User: A helix in my target, an anti-sigma factor antagonist from Thermomonosporaceae, carries the chain's only tryptophan. How does this nanobody meet the site around it?

Target: MTQMAASLEEAPQGRLRIHTEYAASCAVLHVHGEIDVLTADVLRERAASAAAPLARPRLVLDLDGVSFCDSSGLNALITVWKAARSRRGDMVVARPPEVCRRILARTGLDQHIGVSPTVAHALRRIASR

Starting nanobody: EVQLLESGGGEVQPGGSLRLSCAASGFTFSSYNMSWYRQAPGKQREWVSVILVVDFALYAESVKGRFTISRDNAKNTLYLQMSSLRAEDTAVYYCAKMGLGATDWGPGSVDYWGQGTLVTVKP

The predicted pose of the binder on its target:
């Protein structure tokens, strides 16, 4: 029956890849691929892991490599942001491509979460907050 | 078998308040973003507000500061508290179950619509 094969073709980690580096006491997550209902948990888990060693988690999510983001991706971004804020940290989005900028703007989330055109600008912004 | 049943509409004077409710059934309510939309006579249906799965609310600019969306996952119920109502708020208000793949809050992002409840703000 083909239903089982179709389920196995949607492996979340293959569709989303995250590289984490630390700079100036901030975690920078370089995100590549798609952020949707099938991959949102990976983003949440990797952000939580990156934040865990930080007393005040300051996260920069670099979205330059993101090819798709929908409302499930939006929920994941907000979850990460709220978690950082609850520990007196913050989250800033850097380099969102058009697909991400559109959903952030049309939904109004860009009025609540910091958005920067470069990782360097995001790091300066999150340090001043 | 998805059902969205709105209530609480009615007539109100300018400056008044109403609270809309939407009883949801036929799906796992807590797993979906939920919205209110409205449609004035002769106009397109427009987004009013969304409450996200993560209990975070967003509003159209025209209603910010006057409307408050909320949800009660234990009762499978969505609410819209409207205050400082104006004549331009007159419309049929719709409860909406949002699709998981939505990329904006346009009507095309809605999986299922409620029946609507009429709100009339009298001059």
């Amino acid at each position: 029956m083909t239903q089982m094969a179709a389920s196995l073709e949607e492996a979340p980690q293959g569709r989303l890849r995250i590289h984490t580096e630390y700079a100036a006491s901030c975690a920078v997550l370089h995100v590549h691929g798609e952020i949707d209902v099938l991959t949102a948990d990976v983003l949440r888990e990797r952000a939580a892991s990156a934040a865990a060693p930080l007393a005040r988690p300051r996260l920069v999510l670099d979205l330059d490599g993101v090819s798709f983001c929908d409302s499930s991706g939006l929920n994941a971004l907000i979850t990460v942001w709220k978690a950082a804020r609850s520990r007196r940290g913050d989250m800033v989005v850097a380099r969102p491509p058009e697909v991400c900028r559109r959903i952030l703007a049309r939904t109004g989330l860009d009025q609540h979460i910091g958005v920067s055109p470069t990782v360097a600008h995001a790091l300066r912004r999150i340090a001043s907050r | 078998e998805v059902q969205l049943l709105e209530s609480g509409g009615g007539e109100v004077q300018p400056g008044g308040s109403l609270r809309l409710s939407c009883a949801a059934s036929g799906f796992t309510f807590s797993s979906y973003n939920m919205s209110w939309y409205r449609q004035a006579p002769g106009k397109q249906r427009e987004w009013v507000s969304v409450i996200l799965v993560v209990d975070f609310a967003l509003y159209a600019e025209s209603v910010k500061g006057r409307f408050t969306i909320s949800r009660d996952n234990a009762k499978n119920t969505l609410y819209l508290q409207m205050s400082s109502l104006r004549a331009e708020d007159t419309a049929v208000y719709y409860c909406a179950k949002m699709g998981l793949g939505a990329t904006d809050w346009g009507p095309g992002s809605v999986d299922y619509w409620g029946q609507g409840t009429l709100v009339t703000v009298k001059p």

Model: The binder's CDR2 lies against that tryptophan, W81, and nearby target I78, while CDR3 covers target S71, R106 and T107. Numbering is sequential along each chain, not an antibody scheme. All structures and binding effects here are computed predictions, not laboratory measurements.

User: What happens with D55→F and F56→I in the binder's CDR2?

Model: D55 grazes target K82, and F56 nestles among target I78, W81, L109 and H112. The pair is predicted to be very harmful, leaving no reliable binding pose. Losing the ring at 56 may matter, but this candidate cannot separate the changes.

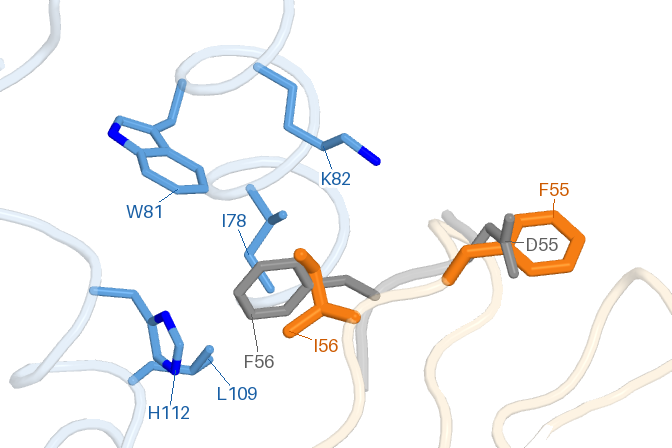
D55→F and F56→I near target I78, W81 and K82, with old side chains gray, new ones orange and target residues blue. These views use one predicted model apiece and draw its polar contacts as dashes; only those that persist from model to model count as bonds in the text.

User: And F56→V with A102→G?

Model: F56 fills that largely hydrophobic patch, while A102 in CDR3 hydrogen-bonds to target S71, backbone to backbone. This candidate severely underperforms in silico and cannot be placed with confidence. Valine may be too small, and glycine may loosen the loop.

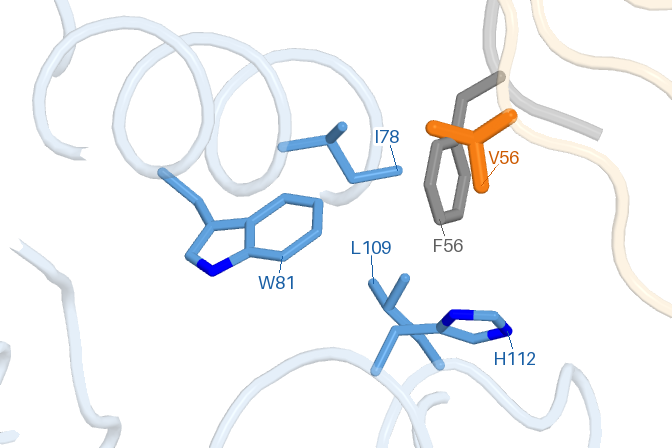
F56→V beside target I78, W81, L109 and H112.

User: What about W105→Y in CDR3?

Model: W105 rests against target S71, L74 and T107. Predicted affinity is far lower with tyrosine. No dependable pose emerges, suggesting that a smaller aromatic cannot replace the broad indole.

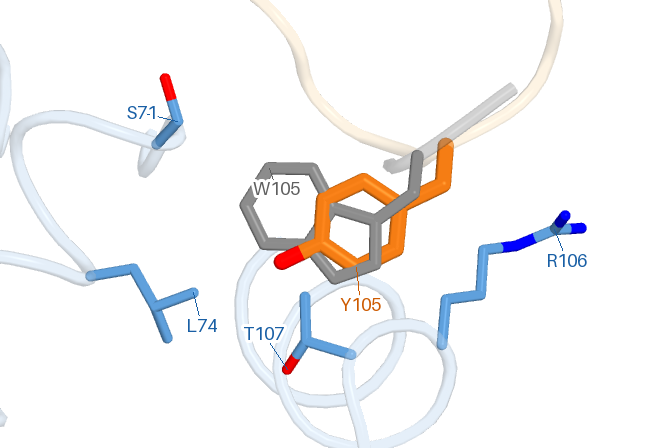
W105→Y with target S71, L74, R106 and T107.

User: How does F56→I fare alone?

Model: It removes the ring lying against target W81 and its neighbours, and the modelled interface deteriorates sharply. The new contacts are uncertain, but hydrophobicity alone seems insufficient: a branched side chain probably fits less well than a flat ring.

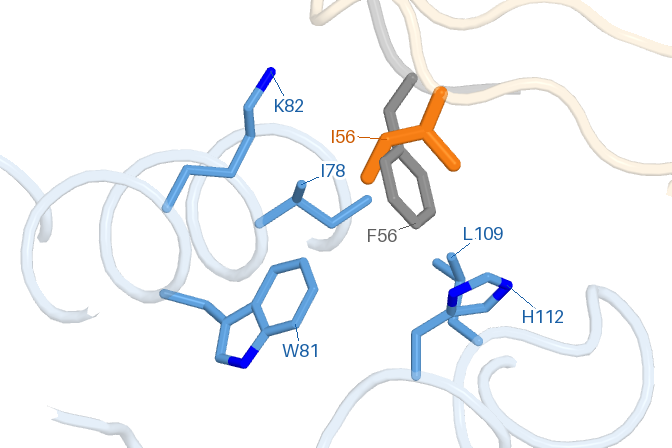
F56→I among target I78, W81, K82, L109 and H112.

User: Suppose CDR3 takes A102→H and T103→F.

Model: A102 bonds to the backbone of target S71, and T103 leans on target F68 and D70. Together the changes are predicted to be highly damaging. There is no trustworthy pose, though added bulk might crowd the close backbone approach.

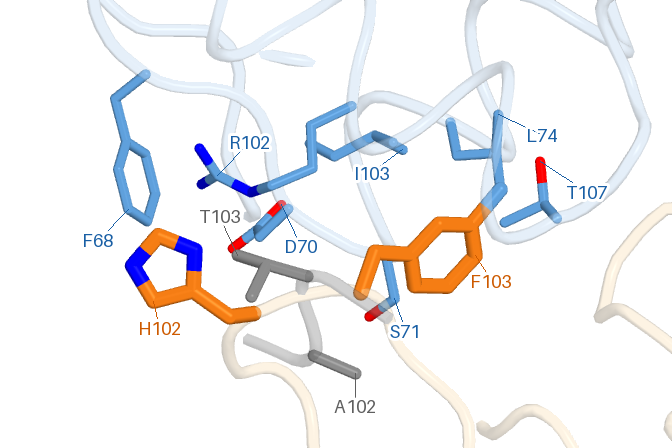
A102→H and T103→F near target F68, D70 and S71.

User: What does V54→R do?

Model: Binder V54 contacts target I78, and its backbone bonds to target K82. Predicted affinity is lower. Arginine keeps that bond and both touches and hydrogen-bonds to target T79, but approaches target R44. Charge repulsion and lost I78 packing probably outweigh the gain.

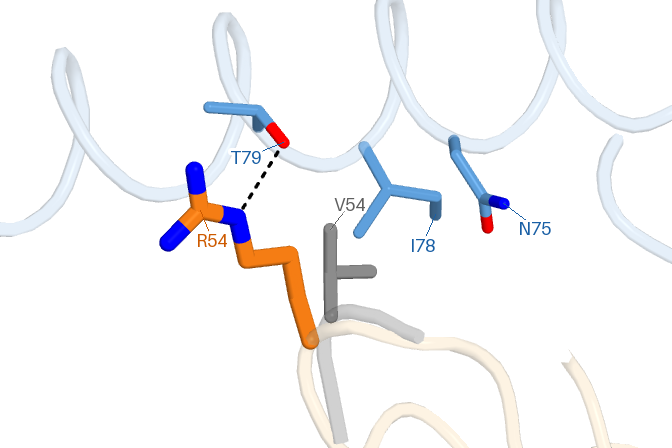
V54→R beside target N75, I78 and T79.

User: How about D55→W with T103→F?

Model: Binder D55 skims target K82, while T103 meets target F68 and D70. The pair is predicted to be tolerated, without gain, so the working design stays. Both rings keep those contacts, although binder L58 leaves target T107 and binder D104 loses its salt bridge to target R106. Tolerance of F103 here hints that histidine at 102 is the problem in the earlier pair.

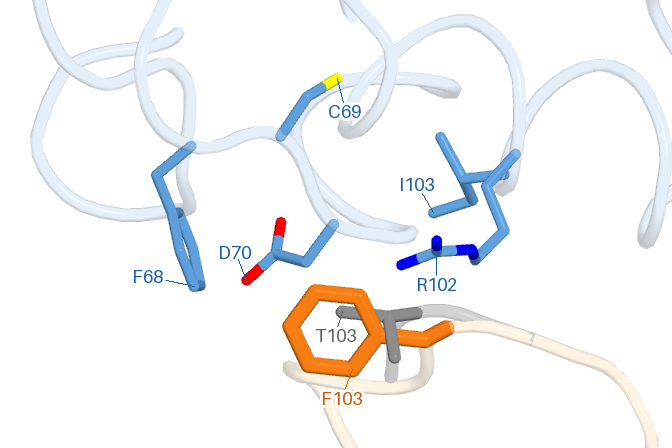
T103→F near target F68, C69 and D70.

User: And F56→Y plus D104→S?

Model: Binder F56 occupies the patch by target W81, and D104 lies against target R106, forming that salt bridge. The candidate underperforms in silico. With no reliable pose, contacts cannot show which change is responsible.

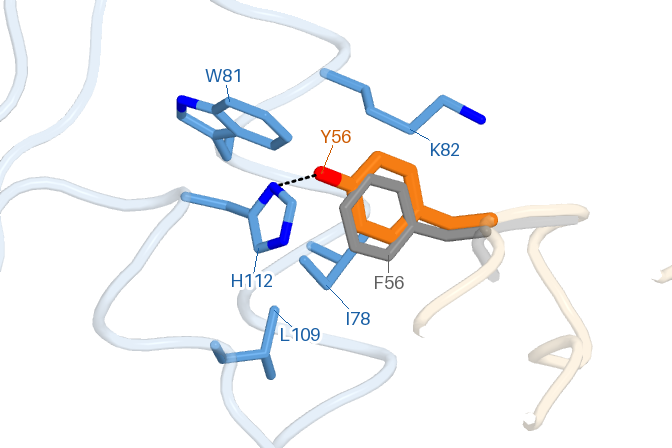
F56→Y with target I78, W81, K82, L109 and H112.

User: What if D104→S comes with L52→I instead?

Model: Binder L52 sits on target I78, and D104 pairs with target R106. This combination is predicted to be harmless but no better, and is not kept. I52 reaches target N75 as well as I78, and S104 still touches R106. The salt bridge appears dispensable, unless gains elsewhere mask its loss.

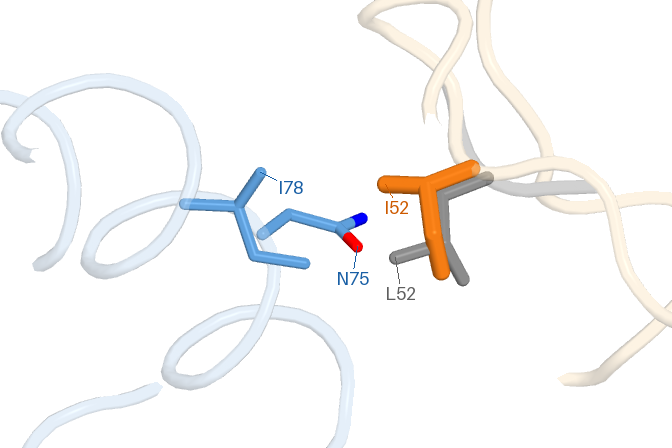
L52→I beside target N75 and I78.

User: What about F56→Y by itself?

Model: This adds a hydroxyl to the ring touching target I78, W81, L109 and H112. The modelled interface deteriorates. Tyrosine gains a hydrogen bond to H112 but loses L109, so accommodating a polar group may cost more than the bond returns.

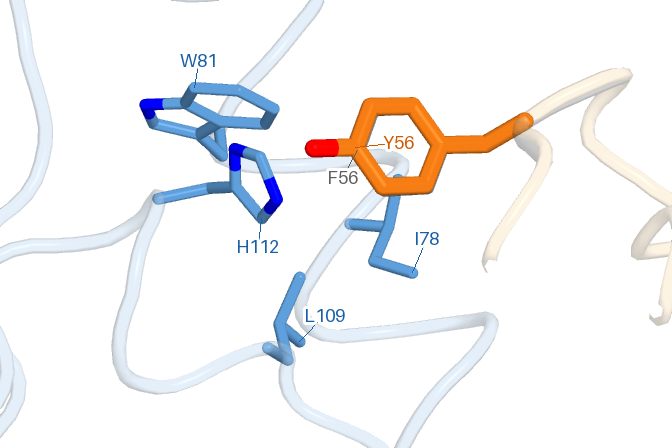
F56→Y among target I78, W81, L109 and H112.

User: How do G101→H and W105→S fare?

Model: Binder G101 brushes target D70 and S71, while W105 covers target S71, L74 and T107. Predicted affinity is much lower, and the binder's placement becomes uncertain. Losing the indole is a plausible cause, given the tyrosine result at 105, though histidine may contribute.

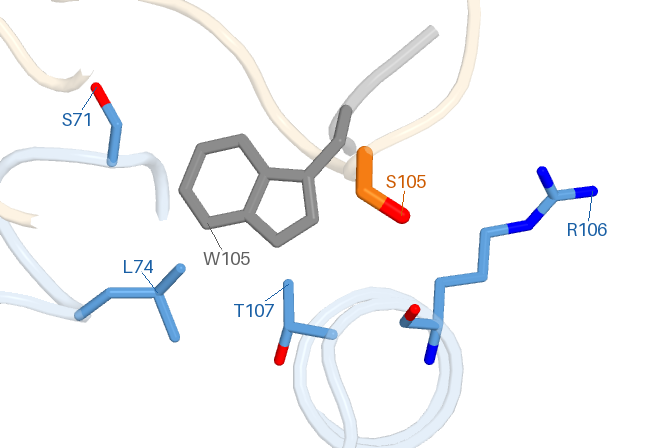
W105→S with target S71, L74, R106 and T107.

User: And V53→I in CDR2?

Model: V53 only just reaches target N75. The change is predicted to be helpful, and this becomes the working design. Isoleucine packs against N75, probably because its extra carbon closes a gap. Meanwhile, binder F56 loses contact with target L109, and binder W105 with target L74.

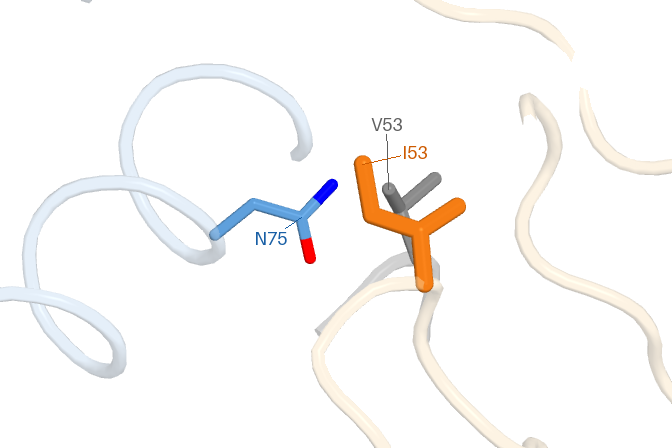
V53→I beside target N75.

User: On that background, what do N33→T and G101→N do?

Model: N33 in CDR1 hydrogen-bonds to target N75, and G101 lightly touches target D70 and S71. The candidate underperforms badly in silico, with no convincing pose. Threonine may be too short for the bond, or the loop may need glycine's flexibility; neither change is isolated.

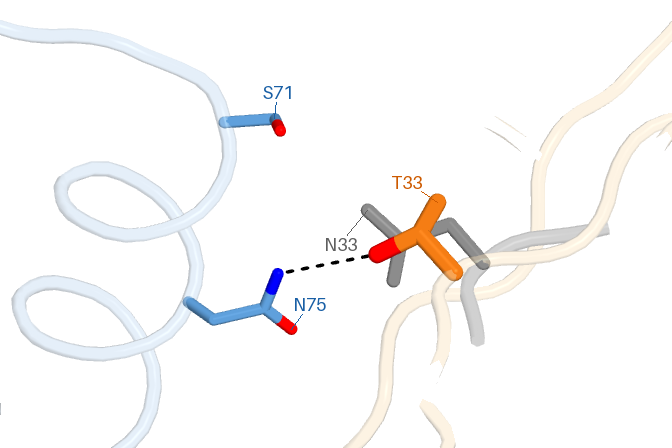
N33→T near target S71 and N75.

User: What about L52→F with G106→A?

Model: In the working design, L52 only grazes target N75 and I78, and G106 has no lasting target contact. The modelled interface improves greatly, and both changes carry forward. F52 presses against N75 and I78, binder I53 gains a backbone bond to N75, and F56 regains target L109. The backbone bond to target K82 shifts from binder V54 to D55, while framework K64 loses its bond to target Q111. The ring probably fills space better, but A106, still off the target, might steady CDR3, so neither gets sole credit.

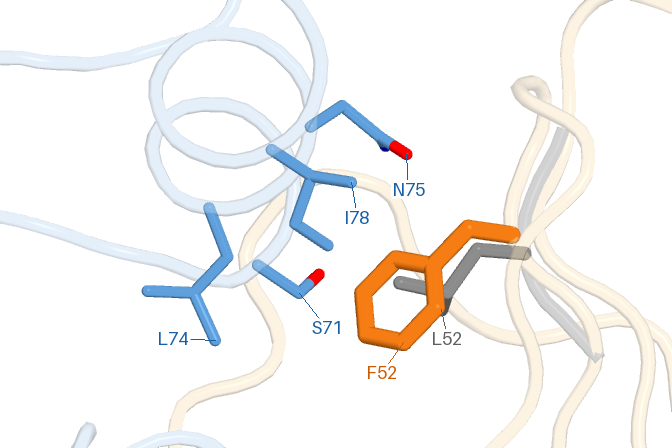
L52→F with target S71, L74, N75 and I78.

User: And D55→N with G99→N?

Model: Binder D55 and G99 bond through their backbones to target K82 and S71, respectively. Predicted affinity is essentially unchanged, so the working design stays. Both bonds persist, presumably because they do not depend on the side chains.

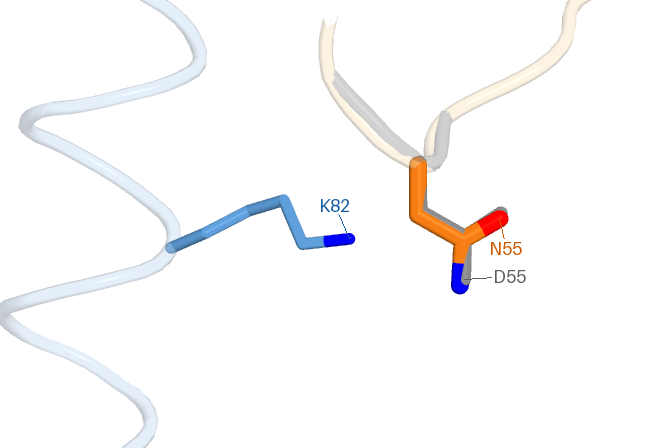
D55→N beside target K82.

User: Which design comes out best overall?

Model: The one carrying L52→F, V53→I and G106→A, which far outperforms the start in silico and has a confidently predicted interface.

Its sequence: EVQLLESGGGEVQPGGSLRLSCAASGFTFSSYNMSWYRQAPGKQREWVSVIFIVDFALYAESVKGRFTISRDNAKNTLYLQMSSLRAEDTAVYYCAKMGLGATDWAPGSVDYWGQGTLVTVKP

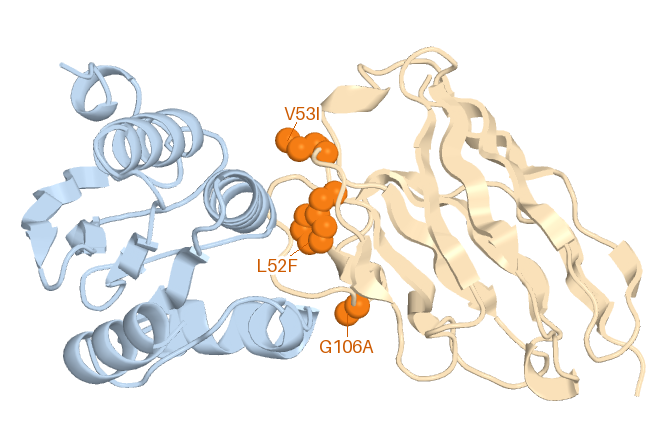
The whole final complex, with the target pale blue, the binder pale orange and side chains differing from the start as orange spheres.

User: What does this target want from a binder?

Model: The predictions favor phenylalanine at binder 56, against target I78, W81, L109 and H112, and tryptophan at binder 105, against target T107. Around target N75 and I78 they favor fuller hydrophobic packing: isoleucine at 53 and phenylalanine at 52, the latter seen only alongside alanine at 106. They also favor keeping binder N33 bonded to target N75, and small residues at binder 101 and 102, where the CDR3 backbone meets target S71 and S72, although that evidence comes from paired changes.

Binder positions 55, 99, 103 and 104 look more permissive. The changes to avoid, by these predictions, are branched aliphatic residues or tyrosine at 56, smaller side chains at 105, and arginine at 54, close to the positive charge of target R44.